Biochemist: What surface does the binder cover on this target, a histidine phosphatase superfamily (branch 1) protein from Acetatifactor muris?

Structural biologist: A hydrophobic helical patch, a neighbouring stretch rich in arginine and lysine, and nearby loops. Every structure and binding outcome here is a prediction, with no measurement behind it.

Biochemist: The target sequence is: MRAMIIRHGKVDFQWRNWSTSIQFNEDCKLYDKAPIFPLVSDGTPTDYPDIFISSLRRSRETADQLSGEKEYISTKLLDEVPLSAGINSHKRLPLLFWNVCGRLQWLFNSRSQKEGRTETVYRAGQFVEMIIKRDKDCMIVTHGFFMHTLIKQMRKQGFRIHHKRFRYSNEEWVIGER

The starting design, a 78-residue minibinder and our first incumbent, is: MTDKEKKLKEAAEKFKKLAAKIKKEFEENGGEVDEELLDELDDAFDAVAKLKKEGSLEVLFSPDFLLVLIYIIINTGR

Predicted starting complex, target first:
């Protein structure tokens, strides 16, 4: 079976470069509600019997632009790893601080984040088991940070991944074959 | 040295070597790294964390690993 894994299109949102914990969390909520820009890439193959999207707006809008509003299978298993301010701060801190702090908290399964690394591995594994069981070619529209865990789980379950570089730019796709 | 202490030492050294290798590849290859090396680092992280000994967490905060994590975060976004 063949799976195409795509990172969603670029979101039309401007992050504050410096923010308090409350301001960072506000930006996270606004980011999740923002539309994507029109896709820059074209010629992406979209003729797949199954099209999976996450529950997030940016994933659905990407699929709509690629495939012309076909029927999708939406699942929270493909959602981006949640990220929020894991500490309280009334002082503004750099955007990079909030991102790094939150992902370290994720890595160590800290209760300061909604989801830890163990939970992410589990739901990625559940998704891979489901697509193997369906045994159909599929397109998967998901998120940049989650893709690392998803692709690792696909390799463990016997997929050969053609793209061997770690970076997943917006709209970029990789192919896995099993 | 106990069997657990020996296993932890071996896992910690493997983790540190992988983190340094991946950091070096990022620096030398214009931010490109073989993703299978990242999978190996992830497995080495698990091996150290699973042993759950005092001091094992210190190894996971190595400067090389923190730089690799920063680079991943900058390049993957959300």
């Amino acid at each position: 079976m063949r799976a195409m894994i795509i990172r969603h299109g670029k979101v039309d949102f401007q992050w504050r470069n410096w923010s308090t914990s409350i301001q960072f969390n506000e930006d996270c909520k606004l980011y999740d509600k923002a539309p994507i820009f029109p896709l820059v890439s074209d010629g992406t193959p979209t003729d797949y019997p199954d099209i999976f999207i996450s529950s997030l707006r940016r994933s659905r809008e990407t699929a709509d632009q690629l495939s012309g509003e076909k029927e999708y299978i939406s699942t929270k298993l493909l959602d981006e790893v949640p990220l929020s301010a894991g500490i309280n701060s009334h002082k503004r801190l750099p955007l990079l601080f909030w991102n790094v702090c939150g992902r370290l908290q994720w890595l160590f399964n800290s209760r300061s984040q909604k989801e830890g690394r163990t939970e992410t591995v589990y739901r990625a594994g559940q998704f891979v088991e489901m697509i193997i069981k369906r045994d159909k070619d599929c397109m998967i529209v998901t998120h940049g940070f989650f893709m690392h865990t998803l692709i690792k789980q696909m390799r463990k379950q016997g997929f050969r991944i053609h793209h061997k570089r770690f970076r997943y730019s917006n709209e970029e796709w990789v192919i896995g074959e099993r | 040295m106990t069997d657990k202490e020996k296993k932890l030492k071996e896992a910690a050294e493997k983790f540190k070597k992988l983190a340094a290798k991946i950091k070096k590849e990022f620096e030398e290859n214009g931010g490109e790294v073989d993703e299978e090396l990242l999978d190996e680092l992830d497995d080495a992280f698990d091996a150290v964390a699973k042993l759950k000994k005092e001091g094992s967490l210190e190894v996971l905060f190595s400067p090389d690993f923190l730089l690799v994590l920063i680079y991943i975060i900058i390049n993957t976004g959300r």

The first mutation is Arg78 to Asn. The binder's terminal arginine lies against target Trp15, Tyr31 and Leu83, close to the like-charged Arg103. Which way does affinity move?

Structural biologist: Predicted affinity stays about level, so the incumbent stands. Asn78 keeps Tyr31 and hydrogen-bonds to target Asn99, but gives up Trp15 and Leu83. Less repulsion may offset less packing.

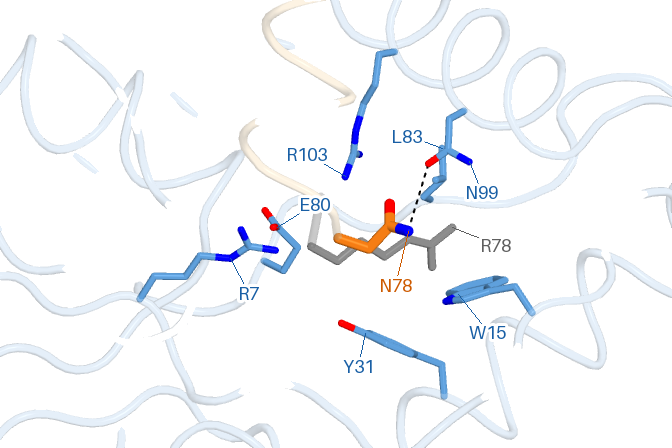
Arg78 to Asn near target Trp15, Tyr31, Leu83, Asn99 and Arg103, with the old side chain gray, the new one orange and target residues blue. Only one of the repeated predictions is pictured each time, with dashes for its possible hydrogen bonds; the text counts only contacts that most of the models share.

Biochemist: Asp43, in the binder's second helix, forms a salt bridge with target Lys152. Does Asp43 to Thr lose or gain affinity?

Structural biologist: It loses predicted affinity. Thr43 finds no lasting partner, probably because a short, neutral side chain cannot hold the lysine.

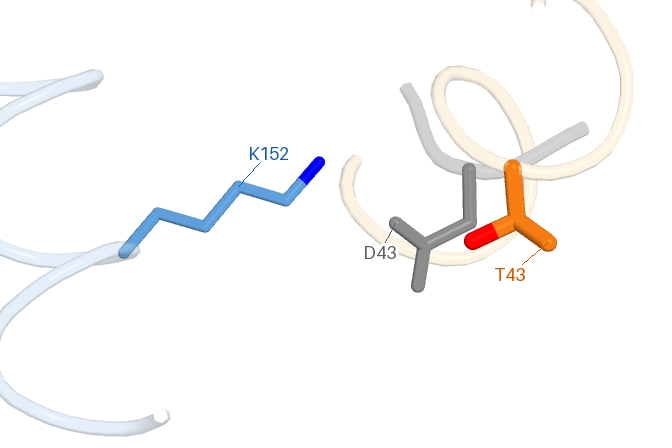
Asp43 to Thr, with target Lys152.

Biochemist: What's the verdict on Leu38 to Ile, Asp43 to Val and Asn75 to Leu together? Binder Leu38 and Asn75 both touch target Phe166, while Asp43 pairs with Lys152.

Structural biologist: Unfavourable, with weaker predicted binding. Ile38 keeps Phe166 and adds target Arg165, Leu75 only grazes the target, and Val43 loses the salt bridge. That loss is a plausible cause, though the mutations aren't separated.

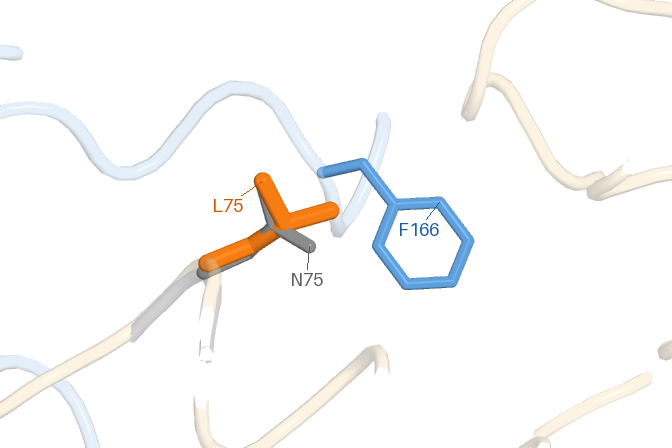
Asn75 to Leu, with target Phe166.

Biochemist: Where does affinity go with Asp42 to Asn, Tyr71 to Asn and Ile72 to Val? Binder Asp42 bridges target Arg117 and Lys152. In the fourth helix, Tyr71 brushes target Phe166, and Ile72 brushes Phe145, His148 and Phe166.

Structural biologist: Sharply downward in the prediction, with no reliable binding arrangement to inspect. Removing a charge and trimming hydrophobic bulk could both hurt.

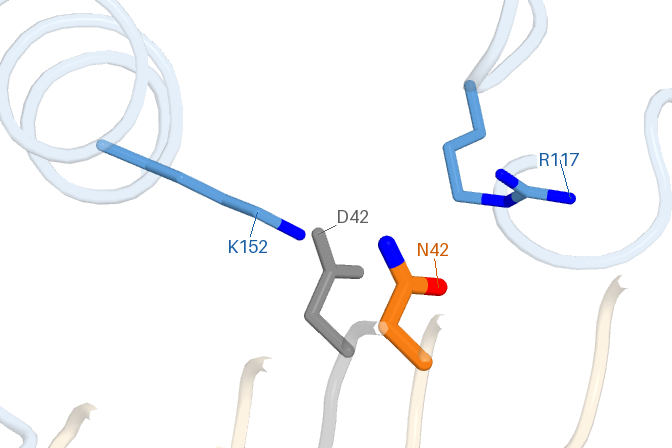
Asp42 to Asn, with target Arg117 and Lys152.

Biochemist: In the binder's second helix, Glu36 rests against target Arg155, Asp43 pairs with Lys152 and Asp46 with Arg117. Do Glu36 to Gln, Asp43 to Leu and Asp46 to Gly bring a loss or a gain?

Structural biologist: A large predicted loss, and the binder's placement is uncertain. The design strips negative charge from a helix facing basic residues, and glycine may also loosen that helix.

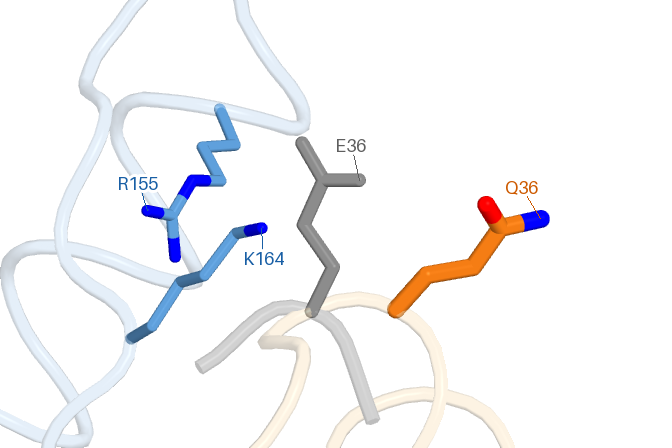
Glu36 to Gln, with target Arg155 and Lys164.

Biochemist: And the verdict on Val33 to Gln, Phe45 to Tyr and Arg78 to Tyr? Binder Val33, in a loop, shares a backbone hydrogen bond with target Phe166. Phe45 meets target Leu107 and Phe108, and Arg78 still lies by Trp15, Tyr31 and Leu83.

Structural biologist: Strongly unfavourable as modelled, with no trustworthy complex. A hydroxyl at position 45 might suit that oily patch poorly, but no single mutation can be blamed.

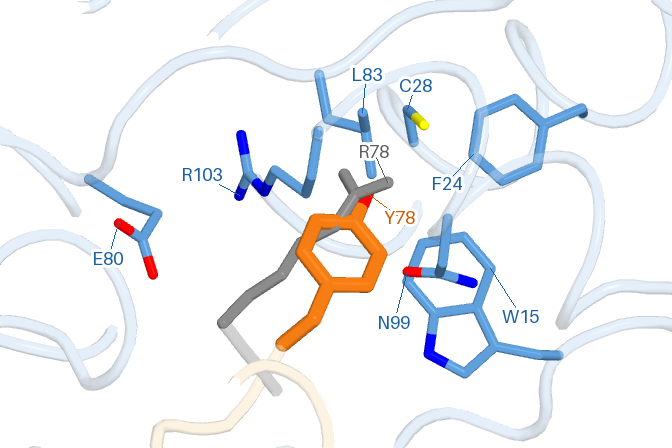
Arg78 to Tyr, with target residues including Trp15, Leu83, Asn99 and Arg103.

Biochemist: Lys52 sits in a binder loop with no persistent target contact. Which direction does Lys52 to His take affinity?

Structural biologist: Upward, by prediction, and this design becomes the incumbent. His52 has no regular partner either, so the contacts don't explain the gain.

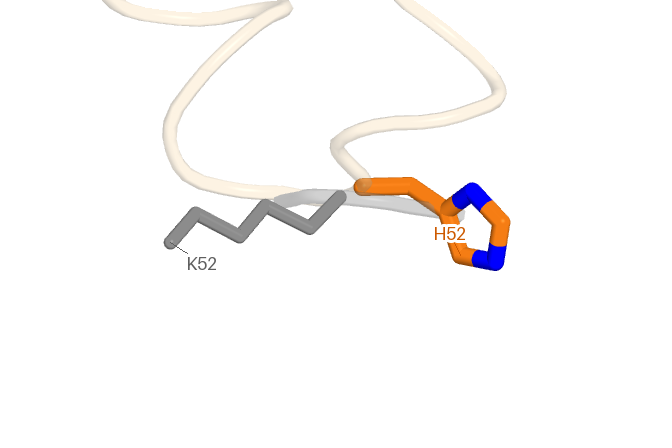
Lys52 to His, with no target residue near enough to draw.

Biochemist: With His52 carried forward, binder Asp43 still pairs with target Lys152. Is Asp43 to Asn a loss or a gain?

Structural biologist: A predicted loss. Asn43 hydrogen-bonds to Lys152, and binder Asp42 loses its backbone hydrogen bond to target Arg117. Asparagine is nearly aspartate's shape, which suggests that the charge matters.

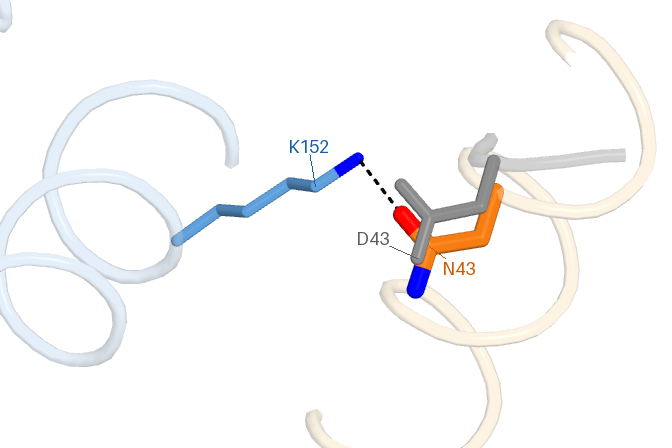
Asp43 to Asn, with target Lys152.

Biochemist: Leu60, in the binder's third helix, nestles against target Phe108. What's the verdict on Leu60 to Gln?

Structural biologist: Unfavourable, with much weaker computed binding. Gln60 holds no stable contact, and binder Arg78 moves near target Arg103. A polar amide is probably a poor substitute for leucine against an aromatic ring.

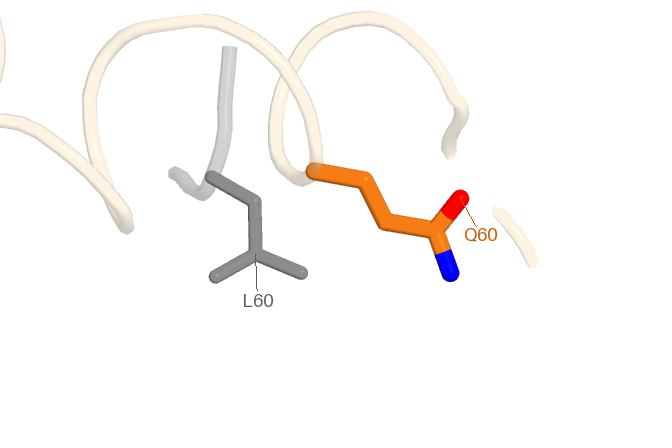
Leu60 to Gln, with the old binder laid onto the new pose and no target residue near enough to draw.

Biochemist: Ile74, in the binder's fourth helix, only skims target Leu96 in the incumbent. How does affinity move with Ile74 to Lys?

Structural biologist: Predicted affinity rises, giving a new incumbent. Lys74 settles against Leu96, perhaps because its long hydrocarbon stem reaches the leucine while its charge stays in water. Binder Glu35 also gains hydrogen bonds to target His148 and the Lys164 backbone, although Asp42 lets go of Arg117, so the benefit may not be purely local.

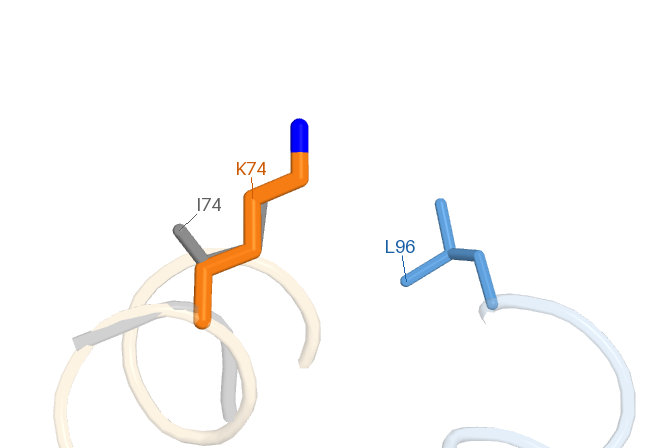
Ile74 to Lys, with target Leu96.

Biochemist: We now carry His52 and Lys74, and binder Asp43 retains its salt bridge to target Lys152. Does Asp43 to Glu lose or gain affinity?

Structural biologist: It is predicted to lose a great deal. Glu43 hardly reaches Lys152, and binder Asp39 no longer lies against that lysine. Charge alone seems insufficient: the extra methylene probably misplaces the carboxylate.

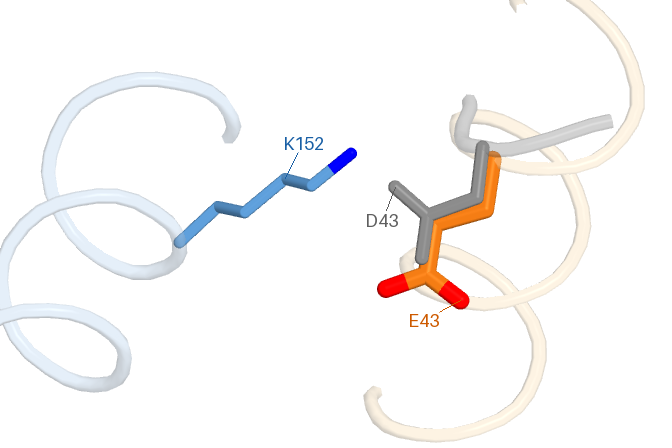
Asp43 to Glu, with target Lys152.

Biochemist: What's the verdict on Asn29 to Glu, at a binder loop position with no settled target contact?

Structural biologist: Neutral. Predicted binding is about the same, and the incumbent stays. Glu29 finds no partner either, so extra negative charge apparently does little here.

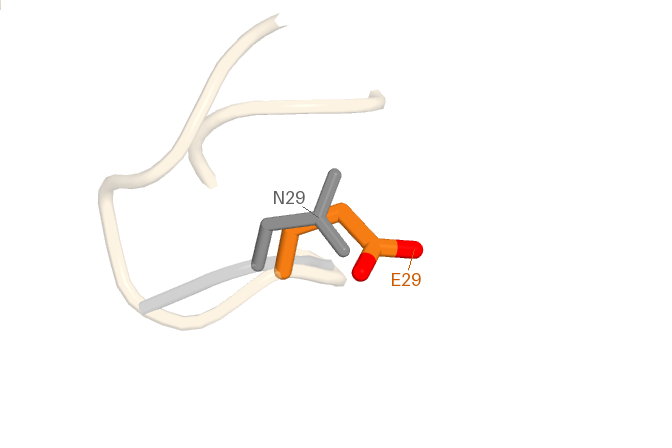
Asn29 to Glu, with no target residue near enough to draw.

Biochemist: Asp34, in the loop before the binder's second helix, lightly touches target Lys164. Which way does Asp34 to Gln move affinity?

Structural biologist: Downward, in the prediction. Gln34 just brushes target His163 and Lys164. Salt bridges form elsewhere, but binder Glu35 loses its backbone hydrogen bond to Lys164 and its contact with Phe166. Aspartate often caps the start of a helix, so it may be positioning its neighbour.

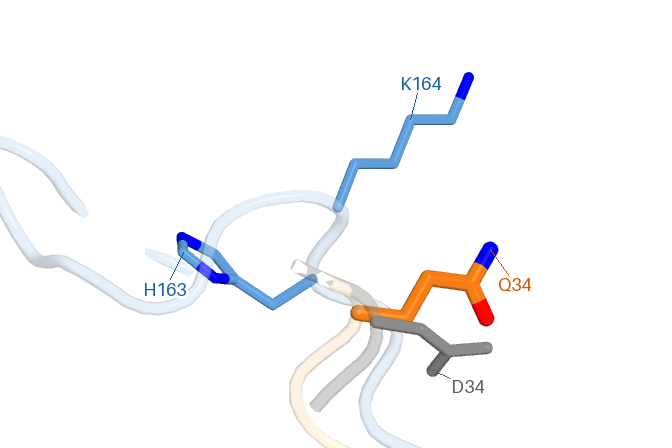
Asp34 to Gln, with target His163 and Lys164.

Biochemist: Do Phe61 to Leu, Thr76 to Ser and Arg78 to Asn together lose or gain affinity? Binder Phe61 touches target Phe108. Thr76 sits against target Gly144, Phe145, Phe166 and Tyr168, and Arg78 against Trp15, Tyr31 and Leu83.

Structural biologist: They gain predicted affinity, and the incumbent takes on all three. Leu61 only grazes target Leu104, while binder Lys53 now meets Phe108. Ser76 hydrogen-bonds to target His148, and Asn78 to Asn99 and Arg103. Binder Asp42 regains its salt bridge with Arg117. The smaller polar residues may seat the binder's tail better, but Asn78 alone was neutral in the starting design, so credit stays with the combination.

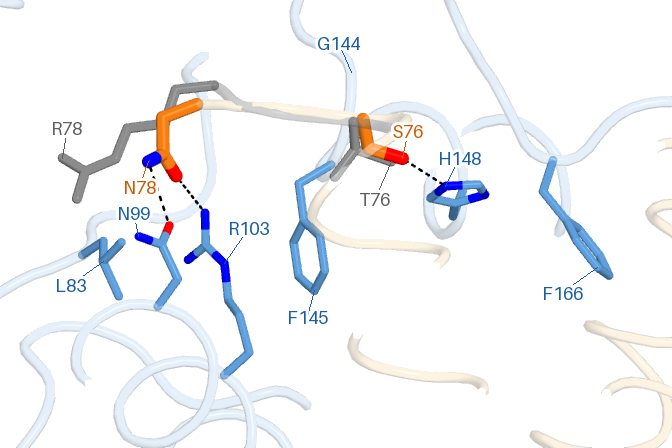
Arg78 to Asn and Thr76 to Ser, with target residues including Asn99, Arg103, Gly144 and His148.

Biochemist: What's the verdict on Phe26 to Met, Val33 to Ala and Leu69 to Ile? Binder Phe26 and Val33 both touch target Phe166, and Leu69 lies across Arg103, Leu104 and Leu107.

Structural biologist: Unfavourable, with lower computed affinity. Met26 keeps Phe166, Ala33 trades packing for a backbone hydrogen bond to it, and Ile69 merely skims target Val100 and Leu104. Looser hydrophobic packing is a likely cause, though no mutation is isolated.

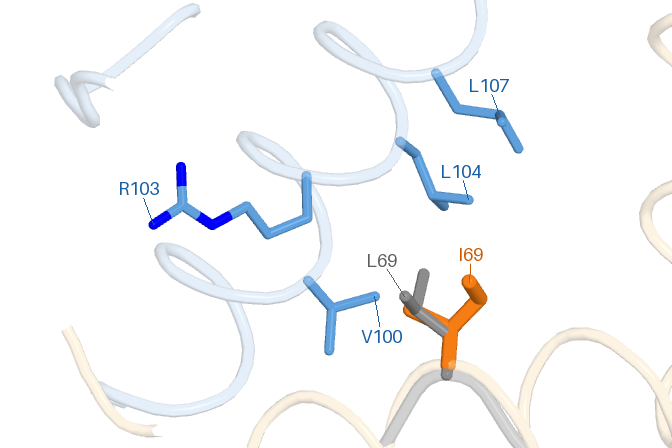
Leu69 to Ile, with target Val100, Arg103, Leu104 and Leu107.

Biochemist: So which design is best overall?

Structural biologist: The one combining Lys52 to His, Phe61 to Leu, Ile74 to Lys, Thr76 to Ser and Arg78 to Asn. It is predicted to bind far better than the start, with a confidently modelled interface.

Its sequence is: MTDKEKKLKEAAEKFKKLAAKIKKEFEENGGEVDEELLDELDDAFDAVAKLHKEGSLEVLLSPDFLLVLIYIIKNSGN

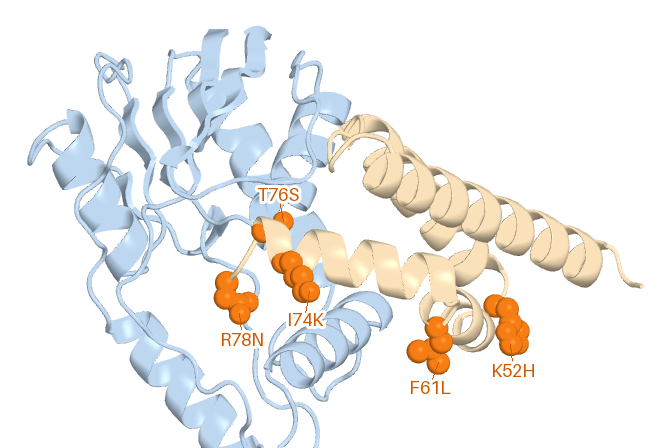
The final complex, with the target pale blue, the binder pale orange and side chains that differ from the start as orange spheres.

Biochemist: What does this target want from a binder?

Structural biologist: The predictions favor acidic side chains facing its basic stretch: binder Asp39, Asp42, Asp43 and Asp46 against target Arg155, Lys152 and Arg117. Position 43 prefers aspartate to every replacement tried.

They also favor hydrophobic cover. Binder Phe45, Leu60, Leu69 and Ile73 spread over the target helix running through Val100, Leu104, Leu107 and Phe108, while Phe26, Val33, Leu38 and Tyr71 surround target Phe166. Lysine suits position 74, beside target Leu96. Small hydrogen-bonding residues at 76 and 78 do well in combination with Leu61, and His52 helps for reasons that remain unclear.

They argue against neutralising or lengthening Asp43, swapping Asp34 for glutamine, or putting a polar side chain in place of Leu60.